Designing a minibinder for leucine-rich repeat-containing protein 23

A helical binder facing a row of β-strands has a chemical problem to solve: it must cover exposed hydrophobic side chains without stranding the charged ones beside them. The target here, leucine-rich repeat-containing protein 23 from Naja naja, presents such a mixed surface. All structures and binding effects described here are computed, and none has been measured.

The target sequence is MSDEEPDDENETEEEVEEKKEEREVEREGGGEGDEEEEEMVKEGLSLLCKTGNGLAHAFVKLEVREKELTDITFIHNYIHLRYVDLSDNLLRDLSPLAFLRHLLWLKVDNNRLTSASIEELPYLQIASFANNHIKDSNGIFHPRLTSLNLRGNAIEVLSGLNPNILSNLHTVELRGNNLKSTAGIYLPKLKNLYLVRELVPKQCTRACAAELHWGNSSCA

The starting binder, 94 residues long, is GAGRDDVGDDSRYTKALLKKIYDFLDNDDDDDDESTRRLERSKDILERRQEYLRERMFEVDEDSDEFEELLEQFIEVDAVLDWLEDRLEERRDR

Co-folded model of the target and the binder:
């Protein structure tokens, strides 16, 4: 009757979509996580989209702003998230985000981060770490990243921006840091680089495609 | 266009574009130069569409219904781009 002919291309991540009972999460409260913070995450979920099996839905958007979050361990349960905004909290550790393998857009502005490091997220395209306490640019290994905002941090030296990994990064915002030079930034697709005016070399040695943008505004 | 045309037109255009490319990908068993060029052209078109959607998402209130509609489109375009990139990599490894 409905004997399909199943081609076995089930090697993707959709094999985890059988748990479409999102309400099953309610039975797992307690343990190490903070129930208040877990509830804040649940309340911030929105936008239902179909998963790989076509009959199940999962939330793909999370917004939790101005809630004084400190612990986001529970976020790893929501593996289908594509857009995450955790701005204006008290976060210091983003390691649970490494489980969000489908993440496309991350905003963690105005937190207490000292590092932008997250294990590689294969699809991440936009990442904003504005107004944290980040001291260097190490730990950014997202191969599809196109836009990186590090405005308003404490970066003194650009290090760890590997052009072989960051081959799609074309927009970088660095105003409001402690940079003395632009040494360390050579990215093959860089188009837009935002710096304070005092850092721009007079000789304009930027190759070809990069366009320099200046401004002394310390806000967004 | 009217105000309704701006919002509805974006969604209808993206859906039509994706439908054409889905149909192409479903029928693409050929491993010849014409098929590869179509894959590359489809990728270029969707990359430009994703860039447009991203720009629109920066312009609207992230709490708005428009943002969510744009985000849905952005997510679907990204999924098809990933499929196209995988197919193109297979062609290069021949």
């Amino acid at each position: 009757m409905s004997d399909e002919e199943p081609d076995d291309e089930n090697e993707t991540e959709e094999e985890v979509e059988e748990k479409k009972e999102e309400r099953e999460v309610e039975r797992e409260g307690g343990g190490e996580g903070d129930e208040e913070e877990e509830e804040m995450v649940k309340e911030g979920l929105s936008l239902l989209c179909k998963t790989g099996n076509g009959l199940a839905h999962a939330f793909v958007k999370l917004e939790v702003r101005e809630k004084e979050l400190t612990d986001i361990t529970f976020i790893h349960n929501y593996i289908h998230l594509r857009y995450v905004d955790l701005s204006d909290n008290l976060l210091r550790d983003l390691s649970p985000l490494a489980f969000l393998r489908h993440l496309l857009w991350l905003k963690v502005d105005n937190n207490r981060l000292t590092s932008a490091s997250i294990e590689e997220l294969p699809y991440l395209q936009i990442a904003s770490f504005a107004n944290n306490h980040i001291k260097d640019s190490n730990g950014i290994f997202h191969p599809r990243l196109t836009s990186l905002n590090l405005r308003g941090n404490a970066i003194e030296v650009l290090s760890g921006l590997n052009p072989n990994i960051l081959s799609n990064l074309h927009t970088v915002e660095l105003r409001g840091n402690n940079l003395k030079s632009t040494a360390g930034i050579y990215l093959p697709k860089l188009k837009n680089l935002y710096l304070v005016r005092e850092l721009v070399p007079k000789q304009c040695t930027r190759a070809c495609a990069a366009e320099l943008h200046w401004g002394n505004s310390s806000c967004a | 266009g009217a105000g309704r045309d701006d919002v509805g037109d974006d969604s209808r255009y993206t859906k039509a574009l994706l439908k054409k490319i889905y149909d192409f990908l479903d029928n693409d068993d050929d491993d010849d130069d014409e098929s590869t060029r179509r894959l590359e052209r489809s990728k270029d078109i969707l990359e430009r569409r994703q860039e447009y959607l991203r720009e629109r998402m920066f312009e609207v209130d992230e709490d708005s219904d428009e943002f969510e509609e744009l985000l849905e489109q952005f997510i679907e375009v990204d999924a098809v781009l990933d499929w196209l990139e995988d197919r193109l990599e297979e062609r290069r490894d021949r």

The binder approaches through its second and third helices and the loop between them. Each candidate adds several mutations to the parent sequence, meaning the best design so far, so an outcome belongs to the whole set. Mutations are always in the binder.

Think of Glu62→Pro, Glu68→Pro, Asp78→Pro and Glu85→Gln as a large predicted downgrade to binding. The candidate cannot be placed reliably on the target. In the parent, Glu62 in the loop forms salt bridges with target Arg65 and Lys107, while in helix 3, Glu68 pairs with target Lys61 and Asp78 hydrogen-bonds to target Gln125. Proline offers none of this and lacks the backbone NH a helix needs, so helix 3 probably suffers too.

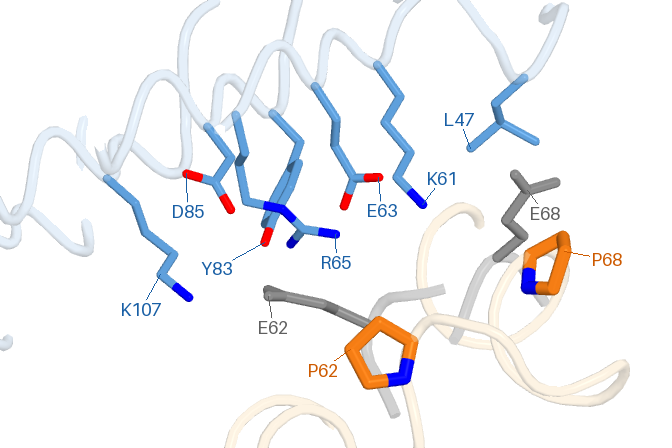
Glu62→Pro and Glu68→Pro are laid onto the parent's pose near target Lys61, Arg65 and Lys107, with old side chains gray, new ones orange and target residues blue. Here and below, any dashes link polar atoms that lie close in one sampled model; only those that persist from model to model count as bonds in the text.

The set Asp63→Met, Phe67→Tyr, Asp78→Phe and Asp82→Phe is a heavy predicted loss for binding, with no dependable bound structure. Methionine would remove the repulsion between loop residue Asp63 and target Glu63, but also a salt bridge to target Arg65. Phe67, which lies against target Tyr83, acquires a hydroxyl, and rings at 78 and 82 may crowd the area around target Leu104 and Tyr123.

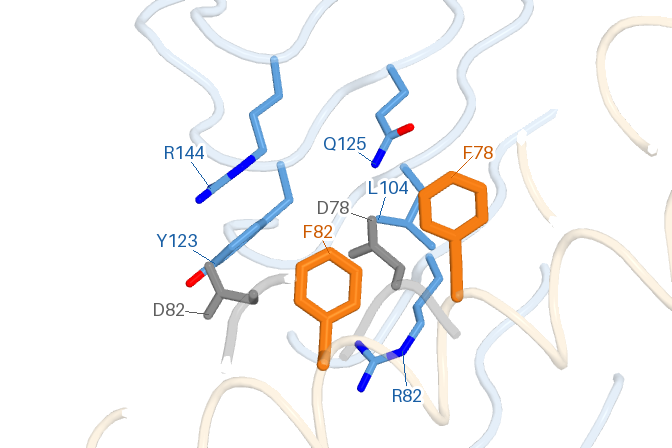
Asp78→Phe and Asp82→Phe are shown with target Arg82, Leu104, Tyr123 and Gln125.

Swapped into the parent sequence, Met57→Tyr, Leu71→Ile and Asp78→Tyr are predicted to impair binding severely. The binder's placement becomes uncertain. Met57 in helix 2 had rested on target Trp105, and Leu71 in helix 3 on target Leu47, Lys61 and Tyr83. The tyrosines may be too bulky, and isoleucine, branching closer to the backbone, may fit differently from leucine.

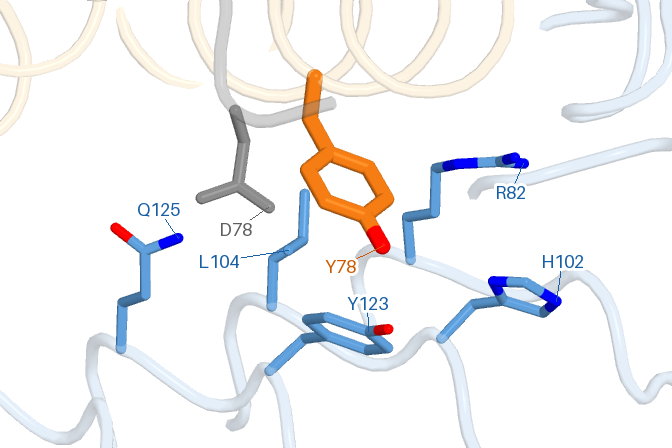
Asp78→Tyr is shown with target Arg82, Leu104 and Gln125.

Bearing Ile75→Leu, Ala79→Val and Trp83→Tyr, all in helix 3, the binder is predicted to bind more strongly. Ile75 touched target Val60 and Arg82; leucine instead spans target Leu47, Lys61, Arg82 and Tyr83. Positions 79 and 83 had no stable partners, but Val79 now meets target Cys49 and Arg82, and the binder's Tyr83 reaches target Gly52 and Asn53. Asp78 also gains a salt bridge to target Arg82. The broader coverage plausibly outweighs lost contacts with target Ile126 and Trp105. This candidate becomes the parent.

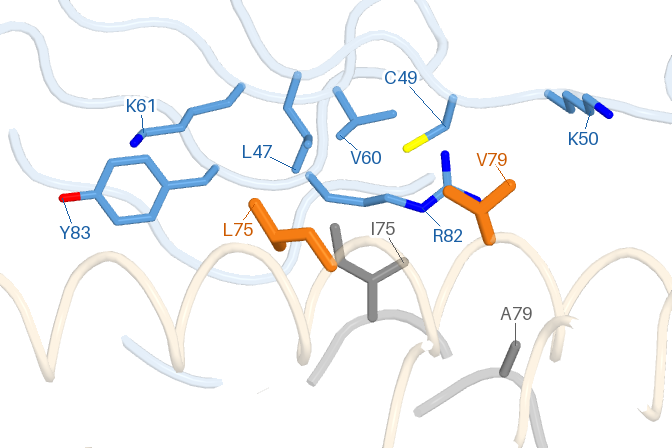
Ile75→Leu and Ala79→Val are shown with target Leu47, Cys49, Lys61, Arg82 and Tyr83.

Against the target, the variant with Arg54→Gly, Phe67→Leu, Glu68→Arg and Tyr83→Gln is predicted to perform worse than the parent. Leu67 loses the contact that Phe67 now makes with target Trp105, and Arg68 puts a like charge where a salt bridge to target Lys61 was. Gly54 gives up only a glancing contact. Gln83 finds a hydrogen bond to the backbone of target Lys50, apparently too little compensation.

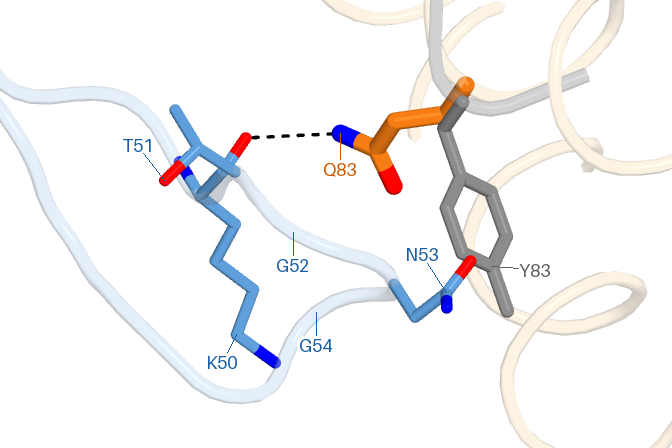
Tyr83→Gln is shown with target Lys50, Thr51, Gly52 and Asn53.

With Phe67→Met, Leu75→Val, Glu76→Leu and Val79→Ala, binding drops steeply in the model. Met67, Leu76 and Ala79 keep their predecessors' partners, but the shorter Val75 touches target Val60 and Arg82 and lets go of Leu47, Lys61 and Tyr83. Salt bridges to target Lys61 and Lys107 also disappear, although new contacts form elsewhere. Smaller side chains may fill this surface less well.

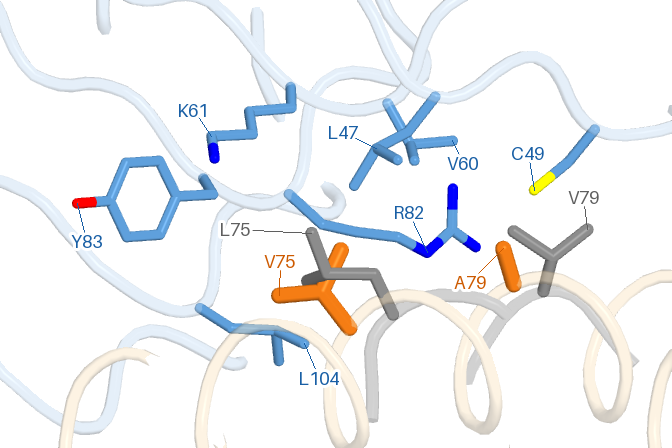
Leu75→Val and Val79→Ala are shown with target Leu47, Cys49, Val60 and Arg82.

Think of Glu62→Ser, Phe67→Leu, Leu71→Lys and Phe74→Leu as a major predicted downgrade. No trustworthy complex emerges. Serine cannot keep the salt bridge to target Lys107, and the binder loses rings beside target Trp105 and Leu104. Lysine also puts a charge where Leu71 covered target Tyr83, which is probably costly.

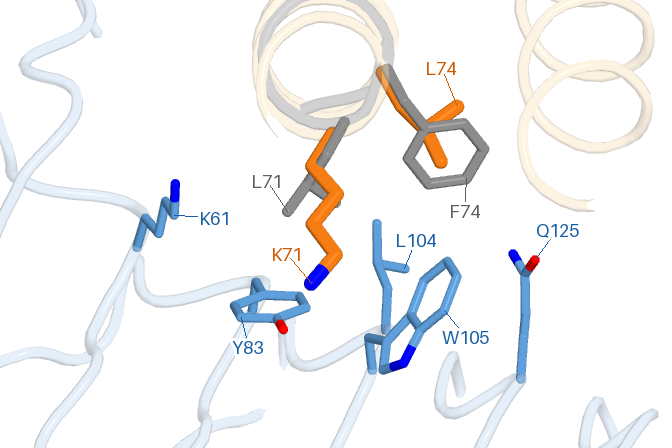
Leu71→Lys and Phe74→Leu are overlaid on the parent's pose with target Tyr83, Leu104 and Trp105.

The set Asp44→Ala, Met57→Ala, Glu72→Asn and Asp86→Ser is a predicted gain for binding. Ala57 still touches target Trp105, and Asn72 in helix 3 stays against target Leu47 while trading a salt bridge to Lys61 for a hydrogen bond. Positions 44 and 86 have no stable partner before or after. Meanwhile, Arg54 returns to target Ile126 and Phe74 to target Trp105, so the smaller residue at 57 may let its neighbors settle closer. All four mutations are carried forward.

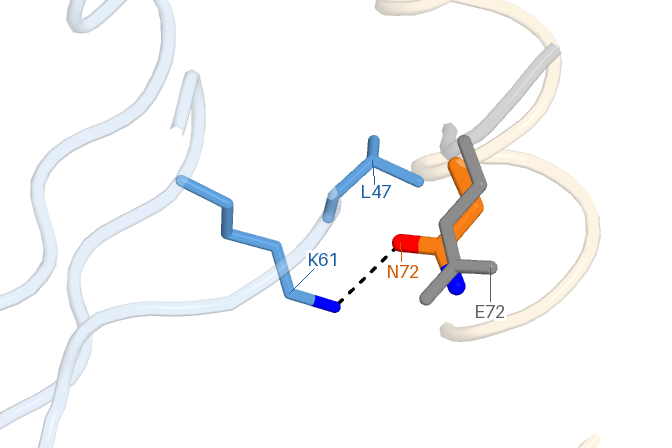
Glu72→Asn is shown with target Leu47 and Lys61.

Introduced into the parent sequence, Asp9→Glu, Tyr22→Phe, Glu76→Lys and Asp82→Ser leave predicted binding about the same. In helix 1, position 9 stays clear of the target and Phe22 loses the tyrosine's contact with target Lys50. Lys76 only grazes target Leu47, and Ser82 hydrogen-bonds to target Arg82 in place of a salt bridge. These interactions appear adjustable, and the parent is kept.

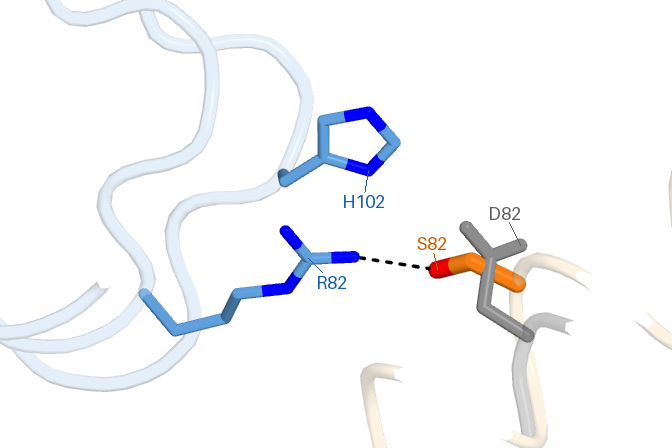
Asp82→Ser is shown with target Arg82 and His102.

Bearing Glu68→Gln, Asp78→Gly and Val80→Ala, the binder is expected to hold the target more tightly. Glu68 paired with target Lys61, but the acidic target Glu63 lies close by; neutral glutamine hydrogen-bonds to both. Gly78 surrenders the salt bridge to target Arg82 and only brushes Leu104, while position 80 remains out of contact. Elsewhere, Gln50 gains a hydrogen bond to target Gln125, Arg54 reaches target Thr146, and Leu71 meets target Lys61. Relieved repulsion and a closer fit may both contribute. This becomes the new parent.

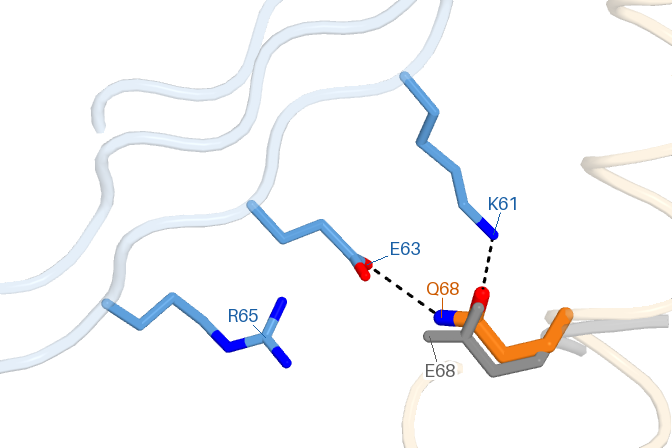
Glu68→Gln is shown with target Lys61, Glu63 and Arg65.

The variant with Gln68→Met, Leu71→Val, Asn72→Lys and Glu76→Asp performs far worse than the parent in the prediction, which finds no reliable docking. Methionine cannot replace Gln68's hydrogen bonds, and Lys72 brings positive charge toward target Lys61. Val71 and Asp76 are shorter than the residues that reached target Trp105 and Leu47, respectively, and may leave gaps.

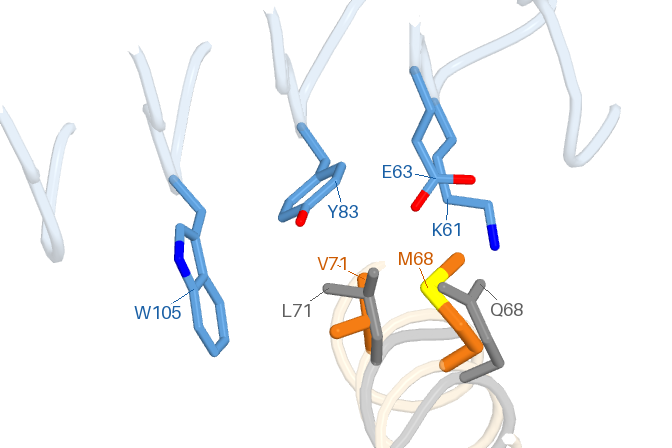
Gln68→Met and Leu71→Val are overlaid on the parent's pose with target Lys61, Glu63, Tyr83 and Trp105.

With Phe58→Trp, Leu71→Arg, Gly78→Ala and Glu90→Arg, modelled binding falls sharply and the bound arrangement is unresolved. Tryptophan enlarges the helix 2 residue resting on target Ile126, alanine adds a methyl near target Leu104, and Glu90 had no stable partner. Arg71 is a likely culprit, since it puts positive charge beside target Lys61 in a spot that leucine filled.

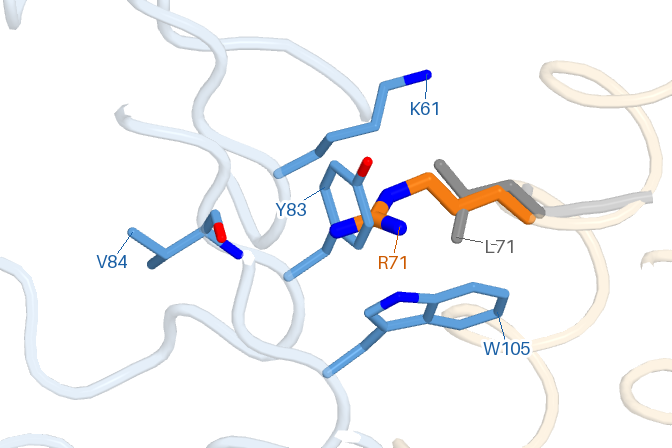
Leu71→Arg is overlaid on the parent's pose with target Lys61, Tyr83 and Trp105.

Think of Phe67→Tyr, Leu75→Gly and Asp82→Trp as a substantial predicted downgrade. The model cannot settle on a complex. Glycine removes the side chain spanning target Leu47, Lys61, Arg82 and Tyr83, and may loosen the helix. Tryptophan replaces an aspartate that paired with target Arg82 and hydrogen-bonded to His102, while Tyr67 adds a hydroxyl near target Trp105.

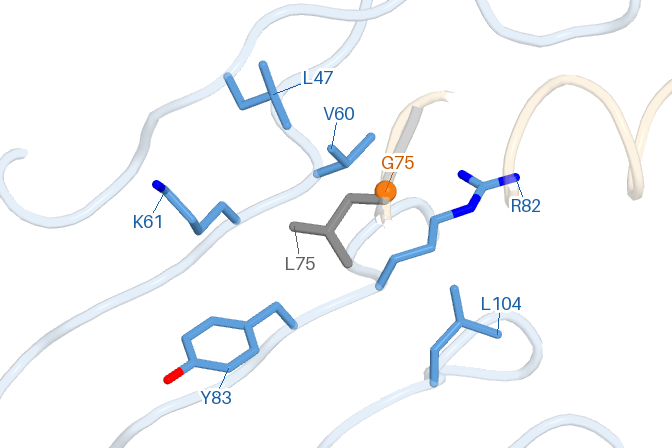
Leu75→Gly is overlaid on the parent's pose with target Leu47, Lys61, Arg82 and Tyr83.

The set Gln50→Asn, Arg54→Lys, Ala57→Gly and Glu90→Gln is a large predicted loss, without a credible binding mode. In helix 2, Gln50 and Arg54 both hydrogen-bonded to target Gln125, and Arg54 also lay across target Ile126 and Thr146. Their conservative-looking replacements may lack the reach or geometry. Gly57 also removes the methyl touching target Trp105.

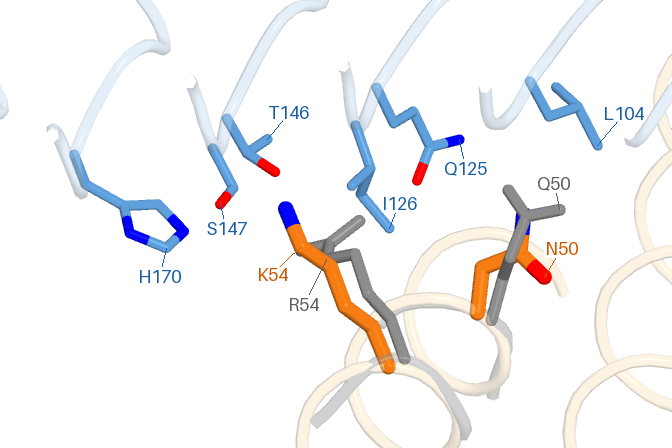
Arg54→Lys and Gln50→Asn are overlaid on the parent's pose with target Gln125, Ile126 and Thr146.

Swapped into the parent sequence, Asn72→Glu, Leu75→Ile and Tyr83→Trp make little difference to predicted binding. Glu72 restores a salt bridge to target Lys61, Ile75 keeps leucine's partners and adds target Val60, and Trp83 touches target Asn53 and Gly54, although Leu71 slips off target Lys61. All three are reversions, a reminder that mutations accepted in a group need not each be essential. The parent stays.

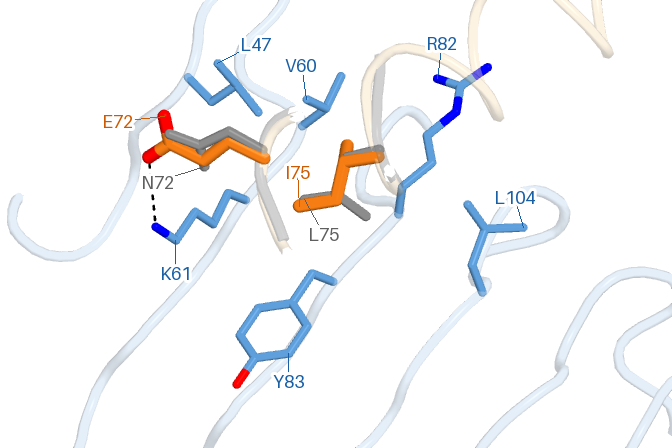
Leu75→Ile and Asn72→Glu are shown with target Leu47, Val60, Lys61 and Tyr83.

Bearing Phe67→Thr, Phe74→Asn and Glu90→Gln, the binder is predicted to bind far more weakly, and its position is indeterminate. Both phenylalanines lay against target Trp105, with Phe74 also covering target Leu104 and Gln125. Small polar residues probably leave that hydrophobic patch exposed. Glu90 had no stable contact to lose.

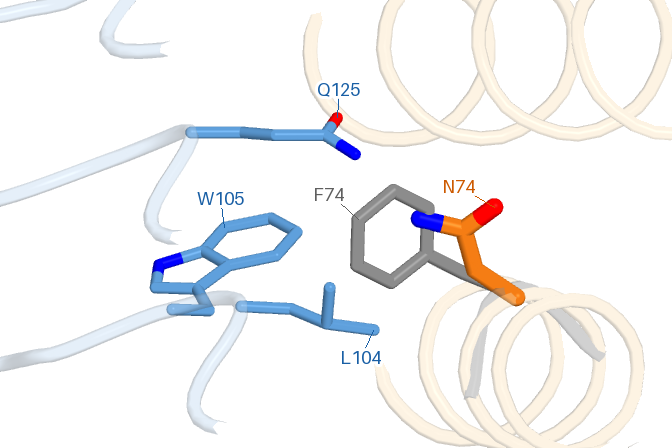
Phe74→Asn is overlaid on the parent's pose with target Leu104, Trp105 and Gln125.

The best design overall carries Asp44→Ala, Met57→Ala, Glu68→Gln, Glu72→Asn, Ile75→Leu, Asp78→Gly, Ala79→Val, Val80→Ala, Trp83→Tyr and Asp86→Ser. It is predicted to bind far better than the starting binder, with a confidently modelled interface.

Its sequence is GAGRDDVGDDSRYTKALLKKIYDFLDNDDDDDDESTRRLERSKAILERRQEYLRERAFEVDEDSDEFQELLNQFLEVGVALDYLESRLEERRDR

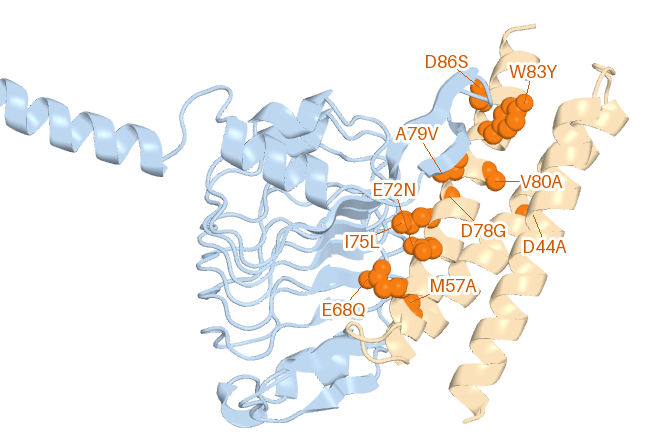
The whole final complex is shown with the target pale blue, the binder pale orange, and side chains that differ from the start as orange spheres.

For this target, the predictions favor a hydrophobic face on helix 3: Phe67 and Phe74 against target Trp105, Leu71 among target Lys61, Tyr83 and Trp105, leucine or isoleucine at 75, and Val79 by target Cys49. Helix 2 adds a small Ala57 beside target Trp105, Phe58 on target Ile126, and the long polar Gln50 and Arg54 reaching target Gln125. Around these, the predictions favor neutral Gln68 for target Lys61 and Glu63, Glu62 for target Lys107, asparagine or glutamate at 72, glycine at 78, aspartate or serine at 82, and an aromatic residue at 83.

They disfavor proline in helix 3, positive charge facing target Lys61, bulky rings at 78 or 82, shrinking position 75, and replacing Phe67, Leu71 or Phe74. Because every candidate changed several residues, each of these preferences is an inference from mutations tested in groups.